The target is a DUF3283 family protein from Aeromonas, with the sequence: MGYNLAALPFADRRRIELDKQAHLLIWKRRNNKIGRAPIVAAIEGVEEENREWFRDRLNDINERSSGRAS

The starting design is an 87-residue helical minibinder: MSKREQNRAFLEGMAASFKRKFRADLQAFIEAGRGHELRAYHRDFRRSLNELFGEKKKVPAPDLVAEVEEAFNRDLLAILEEALRAA

Backbone model:
């Protein structure tokens, strides 16, 4: 009902939170605070409609921060 | 590159990424005729970013985090004010 237009802010809010989580995971990984297993677990913990997006976001952030994409 | 330089670059890239998102979102609200909601969205955007941190006591380079967050919050306000003038 209110989800059509109000859902845009709610959908954006959830992906904003996931985007932040993705950044923190990559940052911790690059500082050797976590291994790969917690990242895999985080992906599996994301609701199905956002899981592929979250995985892609993690990869994008990792490539942006690695310098290997240059 | 030193670890401190790497952390600064990461944090500045993170901030830049969220600033681009925020700017695009405000524009989308304006284009949808929802310009009266920009301040509420700014509040929700800030809350979404803060709530995920919980506490900052285990982050690398906490002094850099504080510095980048302060600039980020200032920049978000500037982006909001620019959008309000356009709305």
């Amino acid at each position: 009902m209110g989800y059509n237009l109000a859902a845009l802010p709610f959908a954006d809010r959830r992906r904003i939170e996931l985007d932040k989580q993705a950044h923190l995971l990559i940052w911790k990984r690059r500082n050797n605070k976590i291994g790969r297993a917690p990242i895999v677990a985080a992906i599996e913990g994301v609701e199905e409609e956002n899981r592929e997006w979250f995985r892609d976001r993690l990869n994008d952030i990792n490539e942006r921060s690695s310098g290997r994409a240059s | 590159m030193s670890k401190r330089e790497q952390n600064r670059a990461f944090l500045e890239g993170m901030a830049a990424s969220f600033k681009r998102k925020f700017r695009a979102d405000l524009q989308a609200f304006i284009e949808a005729g929802r310009g009266h909601e920009l301040r509420a969205y700014h509040r929700d955007f800030r809350r979404s970013l803060n709530e995920l941190f919980g506490e900052k006591k285990k982050v690398p380079a906490p002094d850099l985090v504080a510095e980048v967050e302060e600039a980020f919050n200032r920049d978000l306000l500037a982006i909001l004010e620019e959008a309000l003038r356009a709305a």

The site is a largely helical surface on which target I16, H23, L24 and W27 offer packing among the charged D12, R13, E17, D19 and K20. The binder initially meets it through helices 1 and 2, the following loop and the beginning of helix 3. All structures and binding outcomes described here are computed predictions rather than experimental measurements. Each variant mutates the parent sequence, meaning the best binder so far.

The first variant, R34→E with F53→Y, can be regarded as a large downgrade to predicted binding. In the parent's helix 2, R34 grazes target A6 and P9, while F53 rests against target K20 and L24. The variant cannot be placed reliably, so the charge reversal and the added hydroxyl are both possible causes.

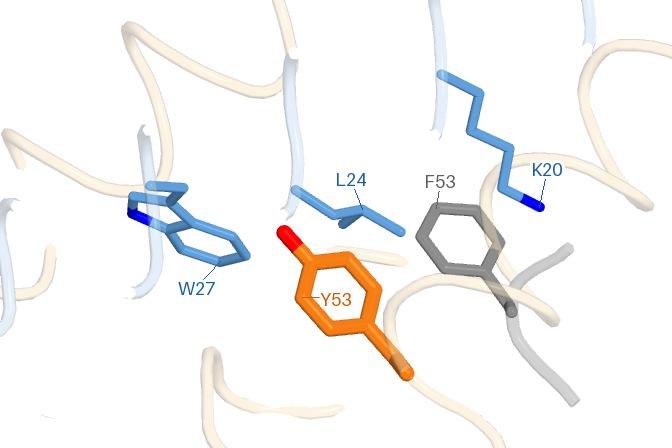
F53→Y overlaid on the parent pose near target K20, L24 and W27, with the old side chain gray, the new one orange and target residues blue. Here and below, any dashes link polar atoms that lie close in one sampled model; some don't hold up in repeat predictions, and the text doesn't count them.

A binder with M14→Q, L52→H and V65→W is a far weaker predicted hit than the parent sequence. The original residues, one from each helix, contact target H23, K20 and W27, respectively. No dependable pose emerges; added polarity at the first two positions or bulk at the third may disrupt packing.

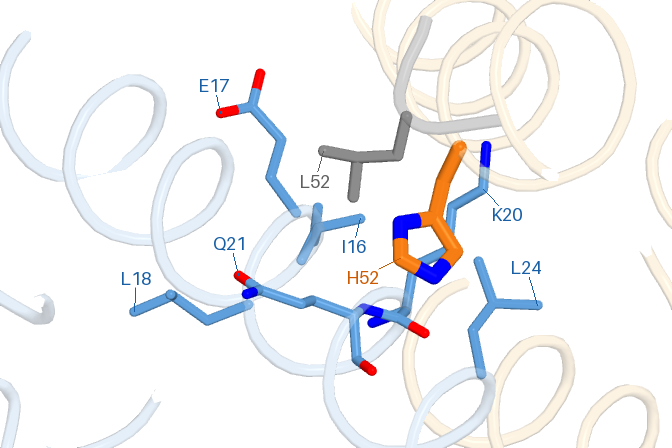
L52→H overlaid on the parent pose near target E17, K20 and L24.

The outcome of D44→E with V59→Y is a predicted gain in binding, and both mutations enter the parent sequence. In the binder's loop, tyrosine retains valine's contact with target W27 and offers a broader surface, while position 44 in helix 2 loses a marginal contact with target R13. The pose shifts, bringing binder F29 against target L8 and breaking the hydrogen bonds from binder N7 to target W27 and N31. Neither mutation can be credited alone.

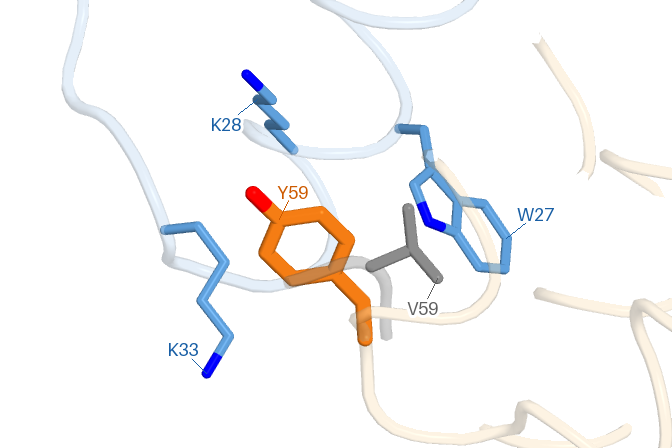
V59→Y beside target W27, K28 and K33.

Modelled binding after G13→W and S48→Q is far worse than that of the parent sequence. G13 in helix 1 lies just within reach of target R64, and S48 in helix 2 has no stable partner. Tryptophan may crowd the interface, although the variant's placement is too uncertain to tell.

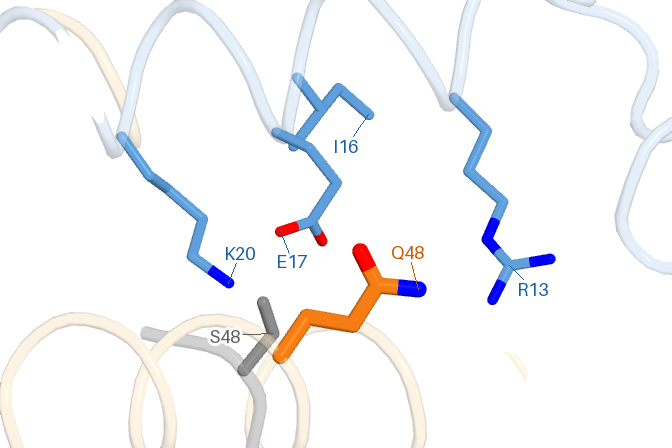
S48→Q overlaid on the parent pose near target R13, I16, E17 and K20.

The pair F10→L and L52→I amounts to a downgrade in predicted binding. In helix 1, F10 nestles among target H23, I26, W27, R30, I61 and S65, and leucine no longer reaches H23, I26 or I61. Binder I52 packs against target K20 and binder K21 gains a salt bridge to target D19 in the shifted pose, but these apparently do not offset the lost packing.

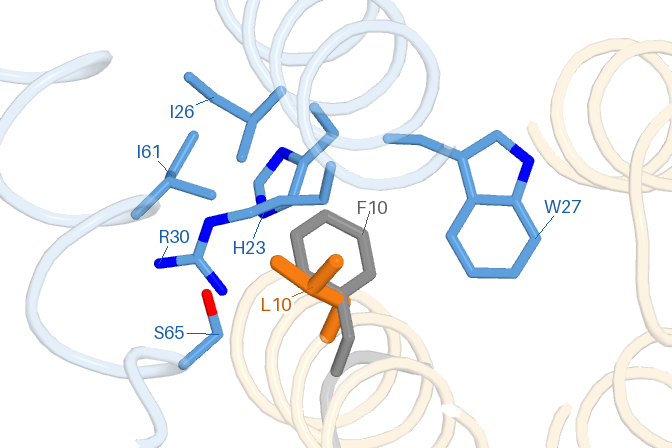
F10→L among target H23, I26, W27, R30, I61 and S65.

With A28→G, E37→Y and P60→Q, the binder is expected to be a much weaker hit than its parent. Of the original residues, only A28 holds a steady contact, with target P9. No reliable complex is obtained; glycine may loosen helix 1, and removing proline may relax the loop.

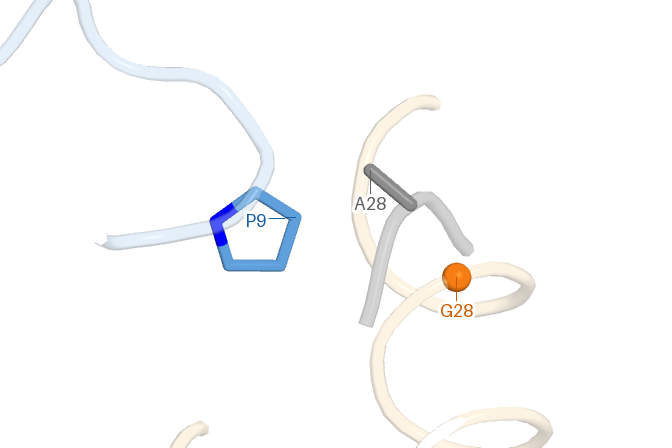
A28→G overlaid on the parent pose beside target P9.

The result of L11→I with R34→K is no real change in predicted binding, so the parent is retained. Binder I11 gains packing against target W27, whereas K34 keeps a positive charge but gives up arginine's contact with target L8. As the pose shifts, binder S48 also forms hydrogen bonds to target E17 and K20, so gains and losses may balance.

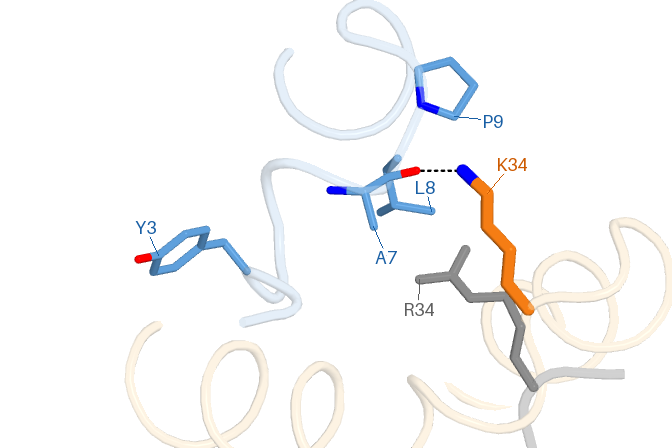
R34→K near target Y3, A7, L8 and P9.

After R34→E and L49→I, computed binding is worse than the parent's. Both side chains at position 49 of helix 2 contact target K20, but E34 exchanges packing against target L8 for a glancing contact with target N4. Since lysine also loses the L8 contact in a neutral variant, charge reversal or isoleucine's branching seems a likelier cause.

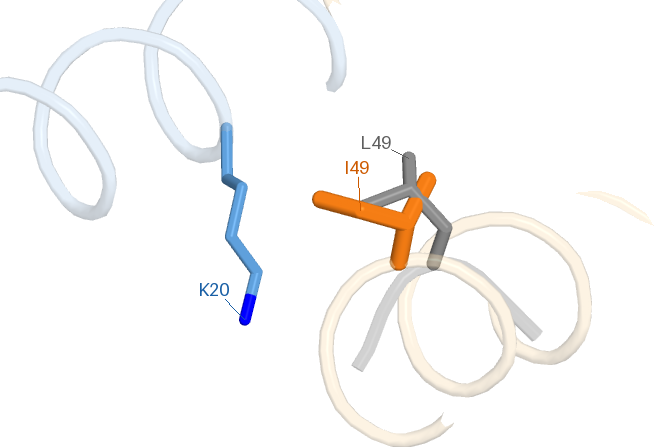
L49→I beside target K20.

Together, Q6→K and S48→K represent a severe downgrade to predicted binding. Neither position, in helices 1 and 2 respectively, steadily engages the target in the parent. The variant has no trustworthy pose, and the contacts leave the loss unexplained.

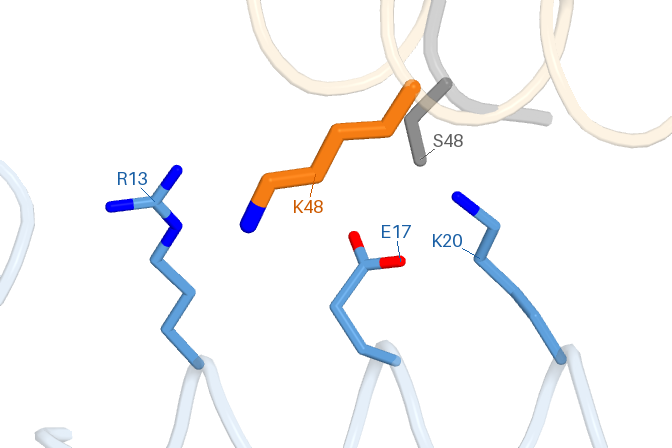
S48→K overlaid on the parent pose near target R13, E17 and K20.

A binder carrying N7→G, K21→L and Y59→L is modelled as a far weaker hit than the parent sequence. In the parent, N7 brushes target W27 and N31, K21 brushes target I16, and Y59 lies against target W27. Without a credible pose, a destabilized helix 1, a lost charge and altered loop packing cannot be distinguished.

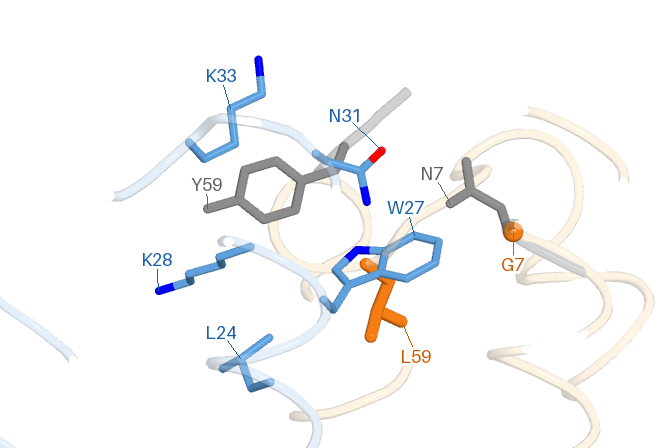
Y59→L and N7→G overlaid on the parent pose near target W27, K28 and N31.

The outcome of A32→V with R34→F is a large predicted loss of binding. Neither new side chain holds a target contact, so the packing of binder R34 against target L8 disappears, and the shifted pose separates binder F29 from target P9. Added hydrophobic bulk may disturb the junction of helices 1 and 2.

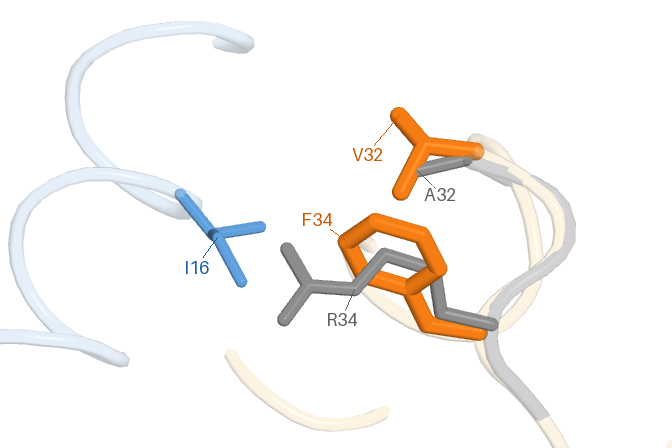
R34→F and A32→V, with the parent overlaid on the variant pose and target I16 drawn.

Predicted binding after G13→D, D25→N and K56→M is better than that of the parent sequence, and all three are carried forward. In helix 1, D13 forms a salt bridge with target R68, where glycine only grazed target R64. Previously unengaged, position 25 now hydrogen-bonds to target D12, a more natural partner for an amide than for another acid. At the end of helix 2, M56 replaces a faint contact with target L24 by packing and a backbone hydrogen bond to target W27. The pose shifts, binder S48 bonds to target E17 and K20, and binder F29 leaves target L8. Each mutation plausibly helps, but none is isolated.

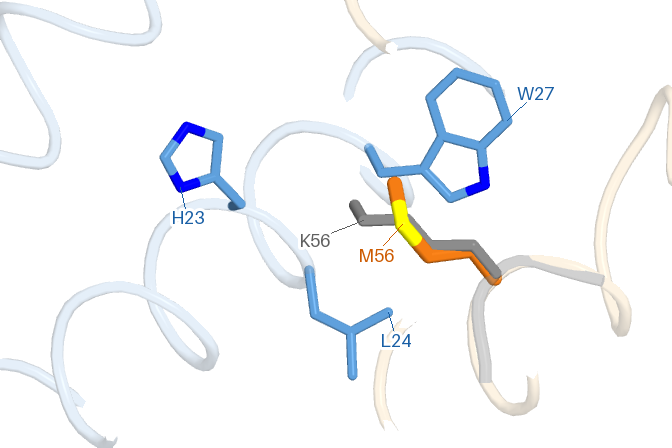
K56→M beside target H23, L24 and W27.

The combination A32→R, M56→L and V65→I is best read as neutral for predicted binding and is not kept. Binder R32 reaches target L8, L56 preserves methionine's contacts while adding target L24, and I65 firms up a marginal contact with target W27. Additional contacts therefore need not improve a design.

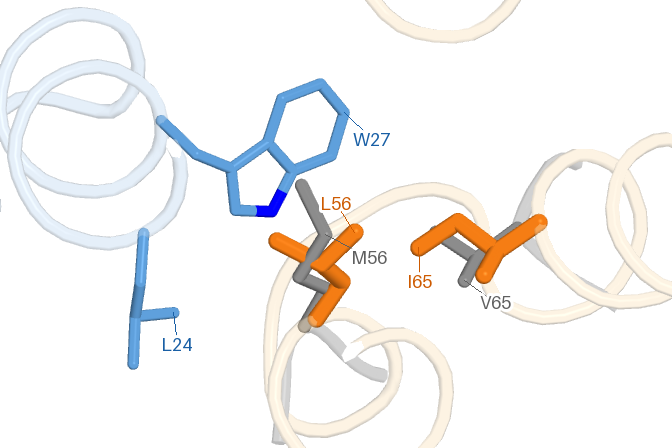
M56→L and V65→I beside target L24 and W27.

With K21→H, F45→H and L49→T, the binder is a far weaker predicted hit than its parent. Binder K21 and F45 both pack against target I16, and neither histidine does, while position 49 still only skims target K20. Binder F18 also loses target D19, and S48 its backbone hydrogen bond with target K20. Uncovering the hydrophobic target I16 is a plausible cause.

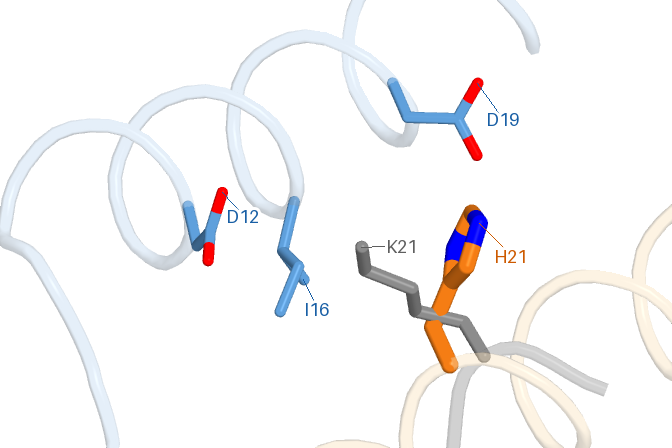
K21→H near target D12, I16 and D19.

The result of A9→R with Y59→V is essentially unchanged predicted binding, and the parent stands. Position 9 in helix 1 remains unengaged. The restored valine keeps contact with target W27 and K33 and trades target K28 for N31, to which binder N7 regains a hydrogen bond. Tyrosine thus appears dispensable in this background.

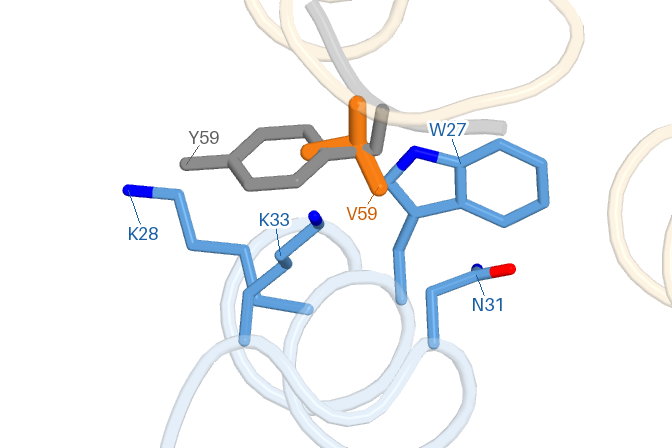
Y59→V among target W27, K28, N31 and K33.

Following F10→V, D13→L and S48→Q, modelled binding falls below that of the parent sequence. Binder V10 loses target H23, I26 and I61, just as leucine does. L13 exchanges the salt bridge to target R68 for packing against target R64, and Q48 keeps only the backbone hydrogen bond with target K20. Any of these losses could contribute.

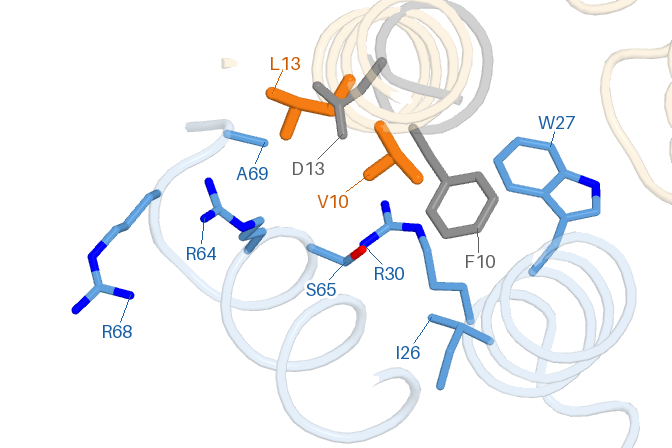
F10→V and D13→L near target I26, W27, R64 and R68.

The mutations L11→I and M14→F constitute a large downgrade to predicted binding. These helix 1 positions still contact target W27 and H23, respectively, and the loss of binder S48's backbone hydrogen bond with target K20 hardly explains so large a drop. Because I11 also occurs in a neutral variant, suspicion falls on the rigid ring at position 14.

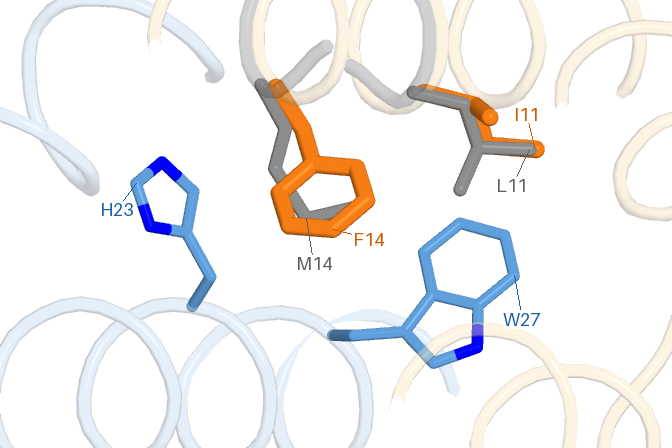
L11→I and M14→F beside target H23 and W27.

A binder with M14→S and S48→Y is expected to be a much weaker hit than the parent sequence. S14 still meets target H23, though with less surface to offer. Y48 abandons serine's side-chain hydrogen bonds to target E17 and K20 and engages target R13. New contacts elsewhere, including a salt bridge from binder E51 to target K20, apparently fail to compensate.

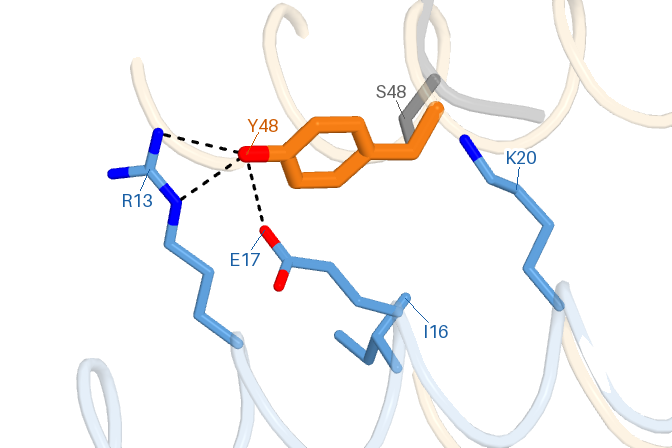
S48→Y near target R13, I16, E17 and K20.

The best design overall carries G13→D, D25→N, D44→E, K56→M and V59→Y, and is predicted to bind far better than the starting design: MSKREQNRAFLEDMAASFKRKFRANLQAFIEAGRGHELRAYHREFRRSLNELFGEMKKYPAPDLVAEVEEAFNRDLLAILEEALRAA

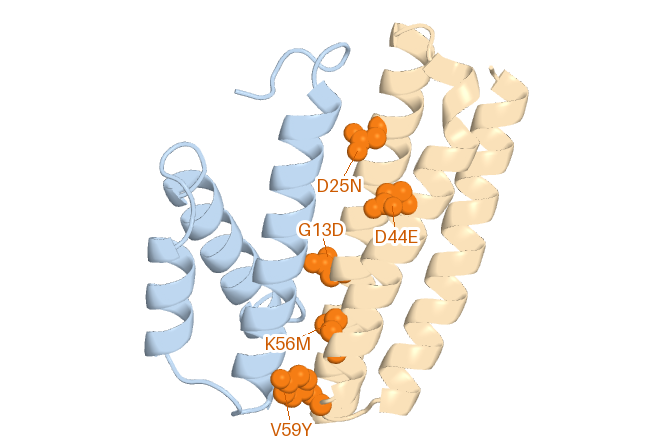
The final complex, with the target pale blue, the binder pale orange and side chains that differ from the start as orange spheres.

In this confidently modelled interface, the predictions favor hydrophobic coverage of target H23, W27 and I16. Binder position 10 appears to need phenylalanine's reach, and position 14 a flexible, nonpolar methionine against target H23, alongside binder F18. Binder L11, M56 and Y59 surround target W27, with leucine at 56 and valine at 59 tolerated, while binder K21 and F45 cover target I16. Around this core, the favored polar residues are an acid at 13 for target R68, an amide at 25 for target D12, and a small hydroxyl side chain at 48 for target E17 and K20.

The predictions disfavor smaller aliphatic residues at binder position 10, polar or aromatic replacements at 14, larger residues at 48, histidines at 21 and 45, and loss of the positive charge at 34. Because every variant combines mutations, these preferences remain inferences about the individual positions.